# Variants of a minibinder against Coxiella 8-oxo-dGTP diphosphatase

The starting design was a 64-residue minibinder that laid a short strand alongside a strand of its target, 8-oxo-dGTP diphosphatase from Coxiella. All structures and binding effects described here were computed, not measured.

Target sequence: MSRKIKLVSVAVGIIINPQNEVLVSLRPKQAIQGNLWEFPGGKIEVFEDSYQALCRELKEEVDLTVIAAEAIMKVQHCYDDYEVTLEAWRVIKFKGEARGLEGQRIRWMPIENISELPFLEANQVIINYLQQDIITQ

Starting binder: SRRQVYFPLSALDENDFPFMEEVLEQQGGDLQLFFEALAEQNHVSVEKVEKTFYRIKEKYEASQ

Structure prediction before any mutation:
Amino acid sequence: MSRKIKLVSVAVGIIINPQNEVLVSLRPKQAIQGNLWEFPGGKIEVFEDSYQALCRELKEEVDLTVIAAEAIMKVQHCYDDYEVTLEAWRVIKFKGEARGLEGQRIRWMPIENISELPFLEANQVIINYLQQDIITQ
Amino acid sequence: SRRQVYFPLSALDENDFPFMEEVLEQQGGDLQLFFEALAEQNHVSVEKVEKTFYRIKEKYEASQ
């Protein structure tokens, strides 16, 4: 009676520039949940950990070299036949100029306006975190 | 409690040294713990981290 549920882990980068804008990318229209915005990132492969996946994906997708990052949260989302763990990293320092190396559209979006974009549902928890007024730690 | 800051060792150069030193000091200034964390993060020996750190430091100081 036991059924294996496919487990998928994804690392995403929260990249904020000095103008308080966060980097977002548009999912291709042909993809599952296409034409929704998301944070850049990708699947954590078997040969790497979450941090390694973060650095690799940001270099491959948006041409950014991570210099410093910290993990901020894990979000679990269950679908009918698989479970996704989304591991969000705040990229504290990076080098390079963001560009869509895989043909995807990318955008620097003011954090205060990010809710104007149609966004991937699993990323909504991260958006809520970014828009909270965190004055004291 | 403070979150651990991760550095990709292969991407660091001398221009990053002041930031690395700032993070080290914020974490209490313990070089051994700092090297151990970077070694774990980067899947390399502590000795390789130490060598890289001092090479970067020396290069930074030479550029002042």

Binder Tyr6 paired backbones with target Ala69 and rested against target Tyr51 and Trp89. Binder Val5, Phe7, Pro8 and Phe19 added nonpolar contacts, while Asp13 and Asp16 formed salt bridges with target lysines. Each variant was made from the parent sequence, meaning the best design up to that point, and compared with it.

## Glutamine in place of Leu12, leucine in place of Glu61

With Gln12 and Leu61, the binder was predicted to bind more tightly. Loop residue Leu12 had only grazed target Ile67, whereas glutamine hydrogen-bonded to its backbone. Position 61, in the third helix, made no lasting contact either way, and binder Tyr6 lost a backbone hydrogen bond to target Tyr51. The new bond may have helped, but neither change was isolated. Both were carried forward.

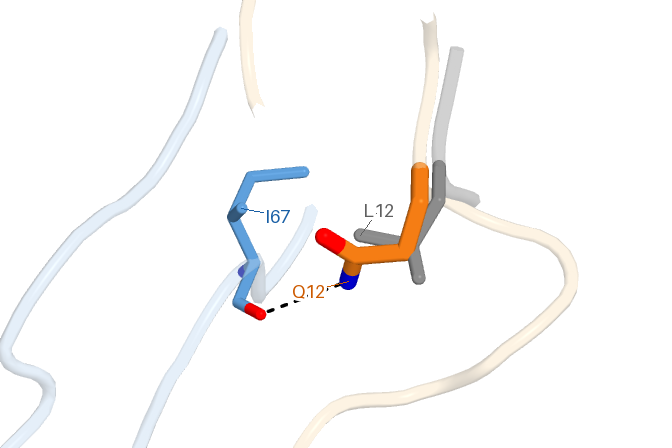
Glutamine in place of Leu12, with the old side chain gray, the new one orange and target Ile67 blue. Each close-up shows one of several predicted models, with close polar atoms joined by dashes; the text follows the consensus of the predictions, so the two can differ.

## Methionine in place of Val5, arginine in place of Tyr6

For Met5 with Arg6, the predicted outcome was a large loss of affinity, and no reliable binding pose emerged. Binder Val5 had leaned on target Ile92, and Tyr6 on target Tyr51 and Trp89. A flexible, charged arginine may have suited that aromatic patch poorly, though methionine could also have contributed.

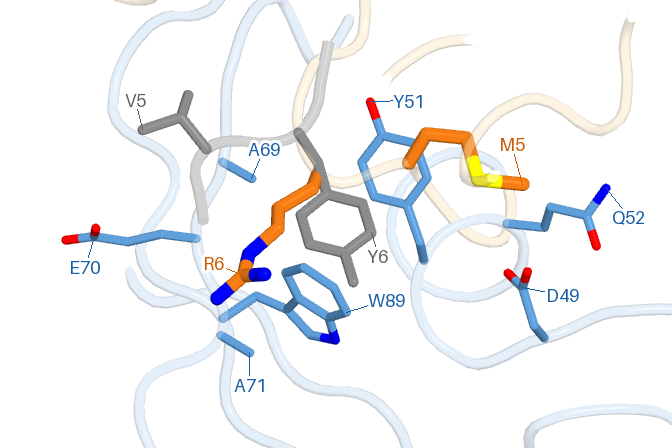
Arginine in place of Tyr6 and methionine in place of Val5, overlaid on the parent pose with target Tyr51, Ala69 and Trp89.

## Arginine in place of Gln12

Arg12 alone was a major predicted setback. Glutamine had bonded to the backbone of target Ile67, but this variant could not be placed with confidence. One possible cause was the added positive charge in a loop that approached target Lys95.

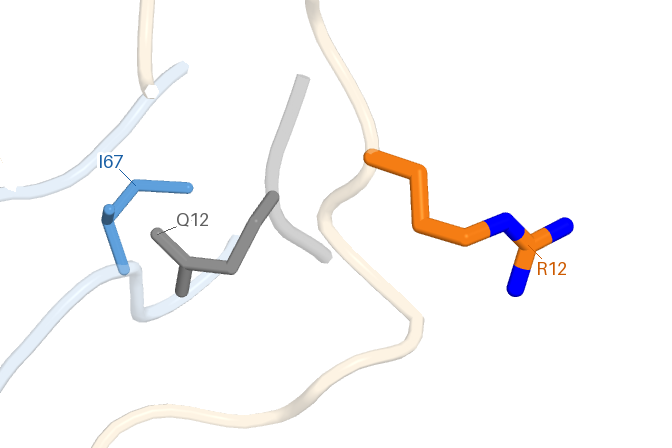
Arginine in place of Gln12, beside target Ile67.

## Arginine in place of Gln4, asparagine in place of Tyr6

In the Arg4 and Asn6 variant, modelled recognition of the target was far poorer, and the pose was uncertain. Binder Gln4 had merely brushed target residues Ala69 to Ala71. Losing the tyrosine ring against target Tyr51 and Trp89 was a plausible cost, but could not be separated from the effect of arginine.

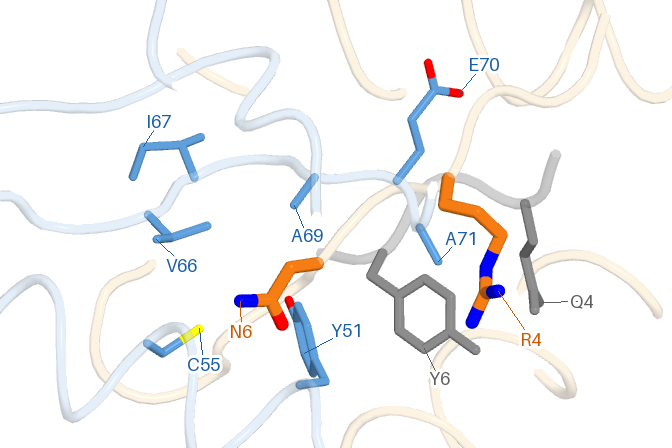
Asparagine in place of Tyr6 and arginine in place of Gln4, overlaid on the parent pose with target Tyr51, Ala69 and Glu70.

## Glutamate in place of Arg3, asparagine in place of Asp16

The binder bearing Glu3 and Asn16 fell far below the parent sequence in prediction and had no dependable pose. Arg3 had lain against target Glu70 and Ile72, hydrogen-bonding to the nearby backbone and target Tyr129. Asp16, in the first helix, had touched target Ile67 and paired with Lys95. Both changes may have spoiled the charge match.

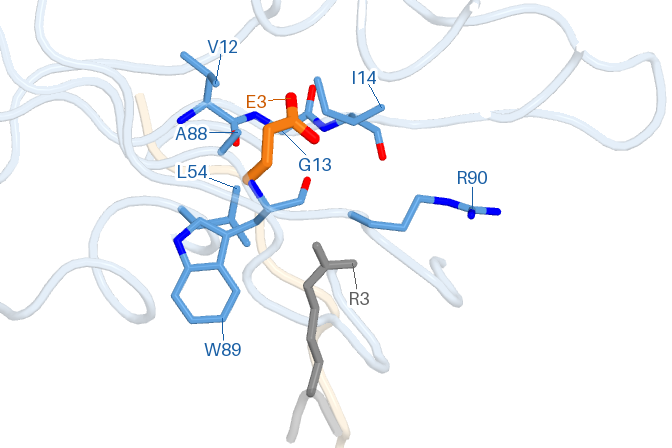
Glutamate in place of Arg3, overlaid on the parent pose with target residues including Ile14, Trp89 and Arg90.

## Methionine in place of Gln12 and of Phe19

With Met12 and Met19, computed engagement of the target waned sharply, leaving no trustworthy pose. Methionine could offer neither glutamine's hydrogen bond to target Ile67 nor the flat ring that Phe19 had extended from the first helix onto target Ala68, Ile92 and Lys93. Either loss could have mattered.

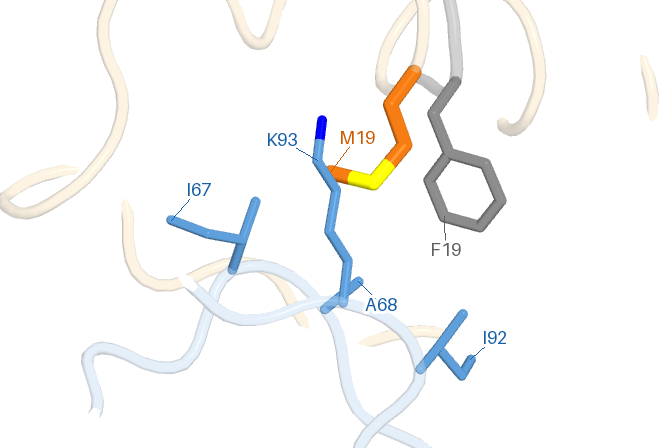
Methionine in place of Phe19, with target Ile67, Ala68, Ile92 and Lys93.

## Proline in place of Gln4, leucine in place of Gln12

With Pro4 and Leu12, the binder was expected to bind more loosely. Position 4 still only skimmed the target, and leucine gave up the hydrogen bond to target Ile67. Binder Asp16 also slipped off Ile67, although Tyr6 regained its backbone bond to target Tyr51. The lost contacts or proline's backbone constraint may have been responsible.

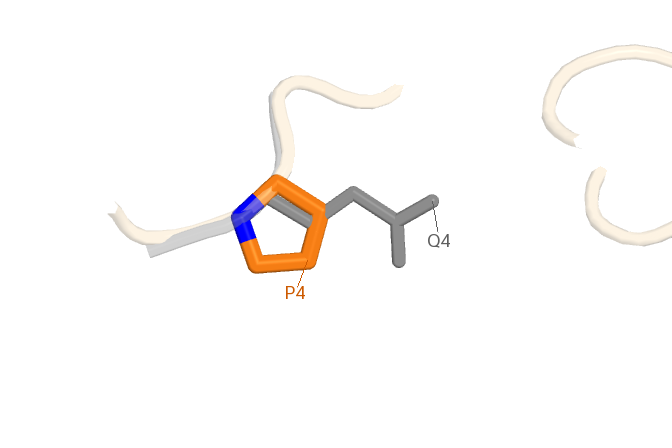
Proline in place of Gln4, with no target residue near enough to draw.

## Asparagine in place of Pro8

For Asn8, the predicted outcome was a large gain of affinity. Proline, in the binder strand, had sat against target Tyr51, Val66 and Ile67. Asparagine stayed against Ile67, paired backbones with it, and hydrogen-bonded to the Val66 backbone, while its own backbone bonded to Tyr51. Binder His43 also gained a hydrogen bond to target Gln52.

Proline lacks a backbone NH, so replacing it probably let the strand pairing extend, with the side-chain amide as a further anchor. The change joined the parent sequence.

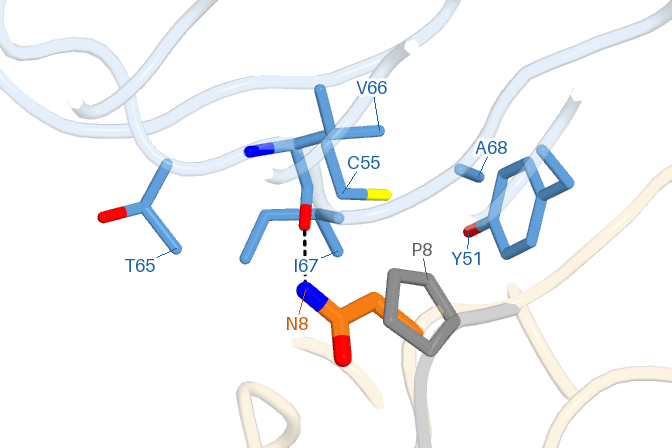
Asparagine in place of Pro8, with target Tyr51, Cys55, Val66 and Ile67.

## Asparagine in place of Phe7, serine in place of Asp16

Asn7 with Ser16 was a severe computed setback, without a reliable pose. Strand residue Phe7 had covered target Ala68 and bonded through its backbone to Tyr51, while binder Asp16 had paired with target Lys93 and Lys95. Small neutral side chains presumably replaced neither the nonpolar cover nor the charge.

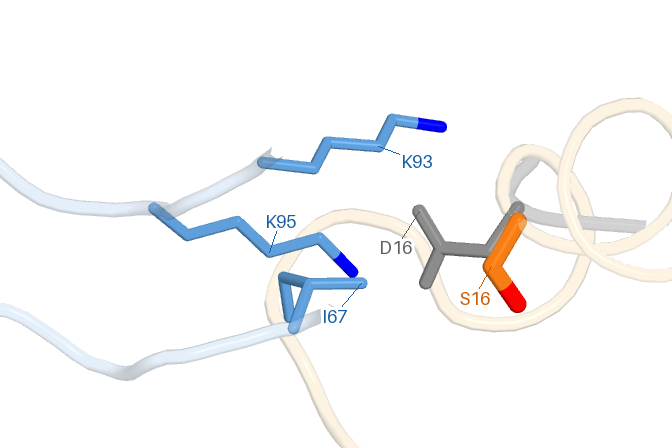
Serine in place of Asp16, overlaid on the parent pose with target Ile67, Lys93 and Lys95.

## Alanine in place of Gln26

In the Ala26 variant, predicted recognition was essentially intact. Neither side chain at this first-helix position held a contact with the target, consistent with the neutral result. The change was not kept.

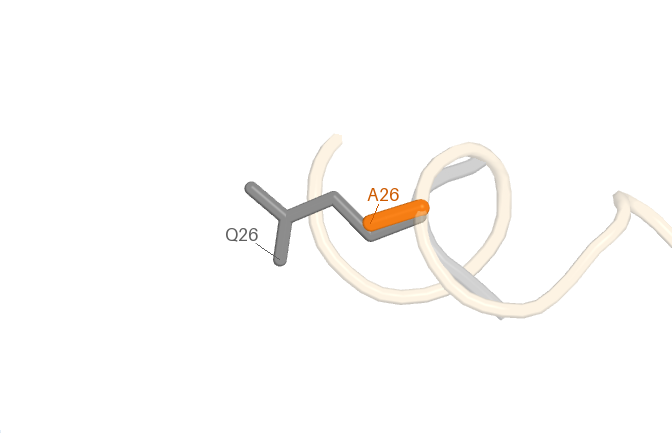
Alanine in place of Gln26, with no target residue within drawing range.

## Leucine in place of Gln12, glycine in place of His43

The binder bearing Leu12 and Gly43 was predicted to perform much like the parent sequence, which was retained. Leucine dropped the bond to target Ile67, and glycine removed the loop histidine's hydrogen bonds to target Asp49 and Gln52. A new backbone bond from binder Ala11 to target Lys95 may have compensated, or the lost contacts may have been worth little.

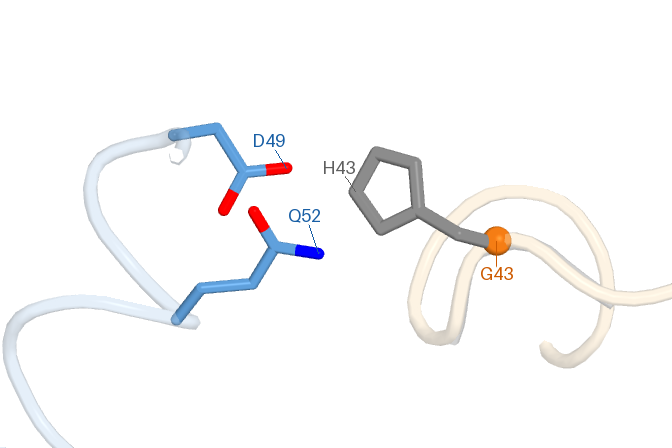
Glycine in place of His43, with target Asp49 and Gln52.

## Alanine in place of Phe19

With Ala19, modelled engagement weakened greatly. The ring's contacts with target Ala68, Ile92 and Lys93 disappeared, and binder Phe7 lost its backbone bond to target Tyr51. This isolated change suggested that the patch needed a large nonpolar side chain, which perhaps also steadied the binder strand.

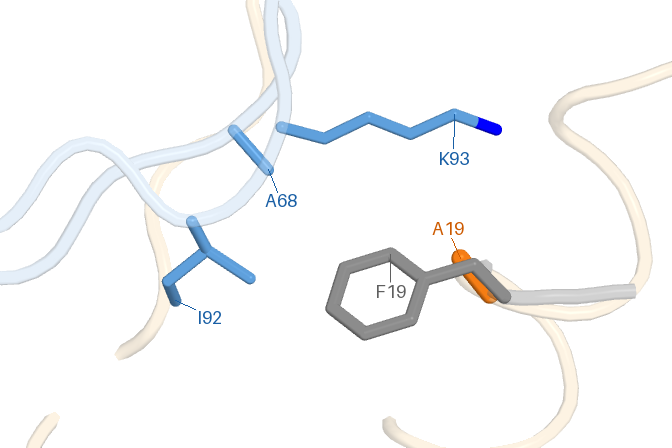
Alanine in place of Phe19, with target Ala68, Ile92 and Lys93.

## Arginine in place of Gln4, leucine in place of Gln41

With Arg4 and Leu41, the binder was predicted to bind far more loosely. Position 4 still hardly met target Ala69 and Glu70, and position 41, in the second helix, lost a faint touch on target Tyr51. Binder Phe7 lost its bond to that tyrosine, and His43 its packing against target Gln52. These modest shifts did not fully explain the drop.

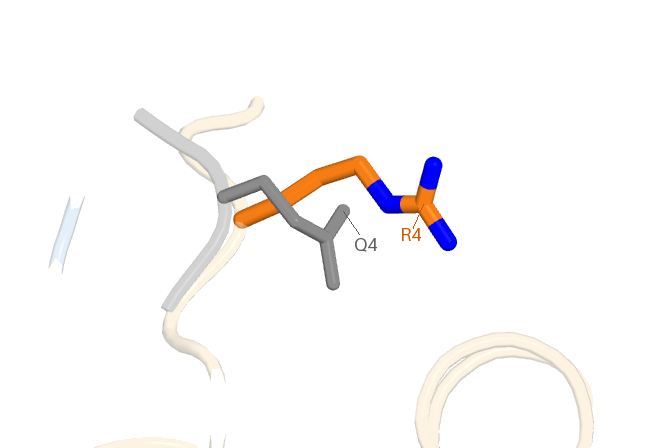
Arginine in place of Gln4, with no target residue close enough to show.

## Tyrosine in place of Gln4 and of His43

For Tyr4 with Tyr43, the computed outcome was a loss of affinity. Tyr4 remained at the margin. Tyr43 lay against target Asp49 and Gln52 and kept histidine's hydrogen bond to the former only, while binder Phe7 lost its bond to target Tyr51. Extra bulk apparently did not repay those losses.

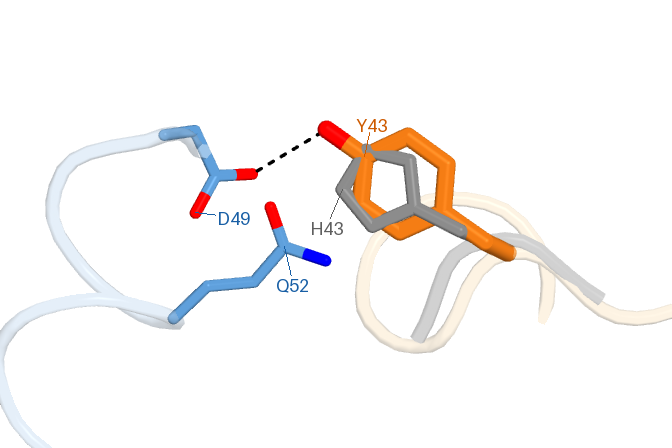
Tyrosine in place of His43, with target Asp49 and Gln52.

## Asparagine in place of Gln4, isoleucine in place of Tyr6

Asn4 with Ile6 was a large predicted setback. Isoleucine retained tyrosine's contacts with target Tyr51, Trp89 and Ala69, and Asn4 settled against target Glu70. Target Tyr51 gained a backbone bond from Ile6 and contact with binder Asn8, but lost its bond from Phe7. The contacts offered no clear explanation, though a branched side chain may have fitted the aromatic patch less well than a ring.

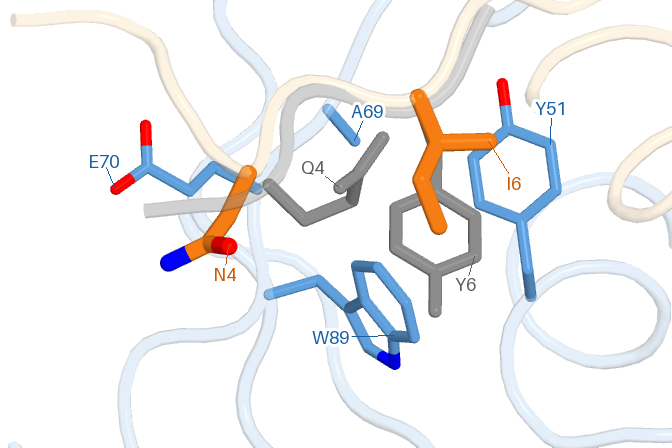
Isoleucine in place of Tyr6 and asparagine in place of Gln4, with target Tyr51, Ala69, Glu70 and Trp89.

## Glutamate in place of Asp13, glycine in place of Asp16

In the Glu13 and Gly16 variant, predicted recognition was poorer. Glutamate preserved the loop's salt bridge to target Lys95, but glycine lost those from position 16 to target Lys93 and Lys95. The missing charge was the likelier cause, and glycine may also have loosened the helix.

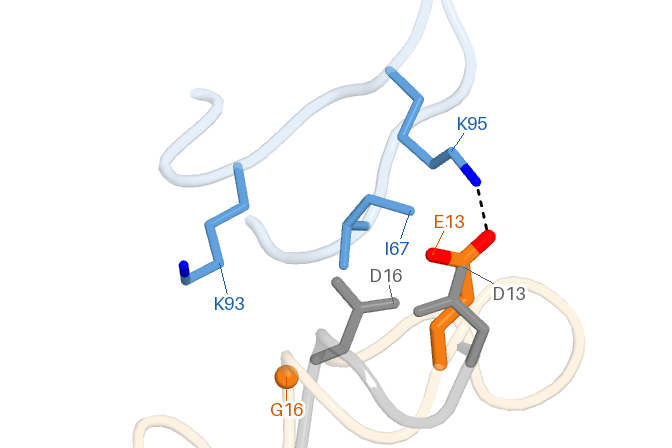
Glycine in place of Asp16 and glutamate in place of Asp13, with target Ile67, Lys93 and Lys95.

## Leucine in place of Gln12, tryptophan in place of Tyr60

The binder bearing Leu12 and Trp60 outperformed the parent sequence in prediction, and both changes were carried forward. The contacts did not explain why. Leucine traded the bond to target Ile67 for a glancing touch, binder His43 lost its hydrogen bond to target Gln52, and position 60, in the third helix, had no stable target contact before or after.

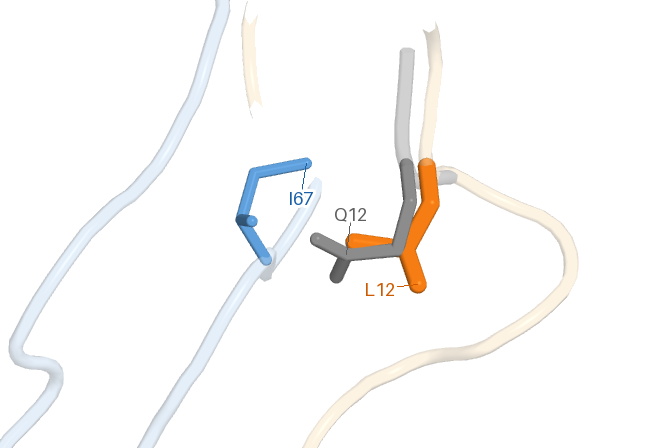
Leucine in place of Gln12, beside target Ile67.

## Leucine in place of Asn8, phenylalanine in place of Asp16

With Leu8 and Phe16, computed engagement waned. Leucine kept the backbone bonds to target Tyr51 and Ile67, but lost asparagine's bond to Val66 and its packing against Ile67. Phenylalanine lay across target Ile67, Lys93 and Lys95 without aspartate's salt bridges. Nonpolar contact seemed a poor exchange at one or both sites.

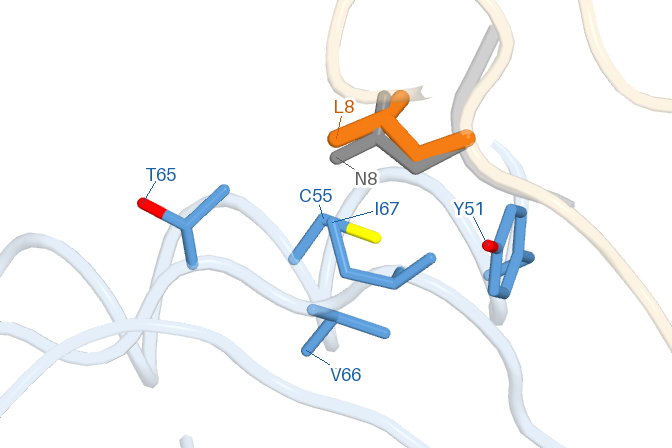
Leucine in place of Asn8, with target Tyr51, Cys55, Val66 and Ile67.

## Glutamine in place of Arg3

With Gln3, the binder was expected to bind about as tightly as the parent sequence, and the change was not adopted. Glutamine stayed against target Glu70 but lost arginine's packing against Ile72 and its bonds to the Ala71 and Ile72 backbone. Those contacts therefore appeared dispensable.

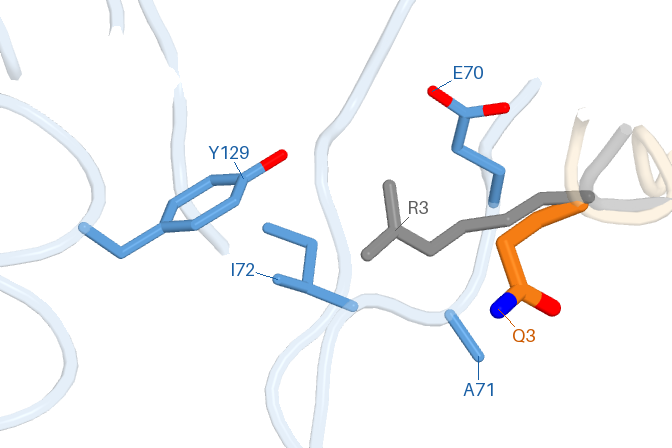
Glutamine in place of Arg3, with target Glu70, Ala71, Ile72 and Tyr129.

## Asparagine in place of Pro8, tryptophan in place of Tyr60, leucine in place of Glu61

The best design overall carried these three changes, with position 12 back at its original leucine. It was predicted to bind far better than the starting design, through a confidently modelled interface.

Final binder: SRRQVYFNLSALDENDFPFMEEVLEQQGGDLQLFFEALAEQNHVSVEKVEKTFYRIKEKWLASQ

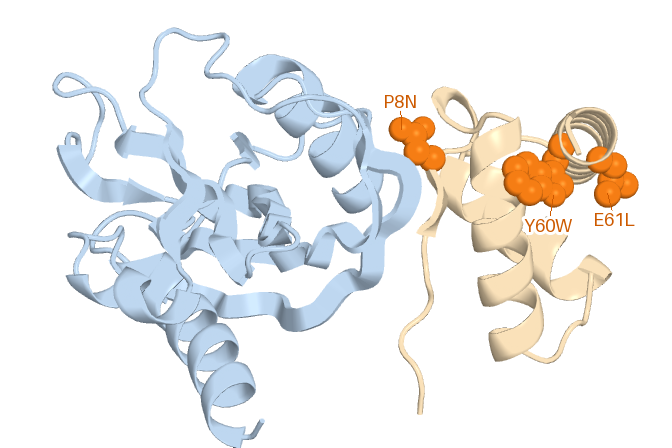
The whole final complex, with the target pale blue, the binder pale orange and side chains that differ from the start as orange spheres.

## What the target wanted from a binder

The predictions favored a binder strand at positions 6 to 8, paired with the backbone of target Ile67 and Ala69. Asparagine at position 8, offering both a backbone NH and a polar side chain, gave the clearest gain. Phe19 had the best support as a nonpolar anchor, over target Ala68, Ile92 and Lys93. Aromatic rings at binder positions 6 and 7, and aspartate at 16 facing target Lys93 and Lys95, also appeared preferred, although that evidence came from paired changes.

The predictions argued against proline at binder position 8, alanine at 19 and arginine at 12. Every variant that replaced Gln4 also fared worse, always alongside another change. Glutamine at 3 and alanine at 26 were tolerated, and position 12 accommodated leucine or glutamine. Trp60 and Leu61 accompanied predicted gains, but neither was tested alone or held a contact with the target.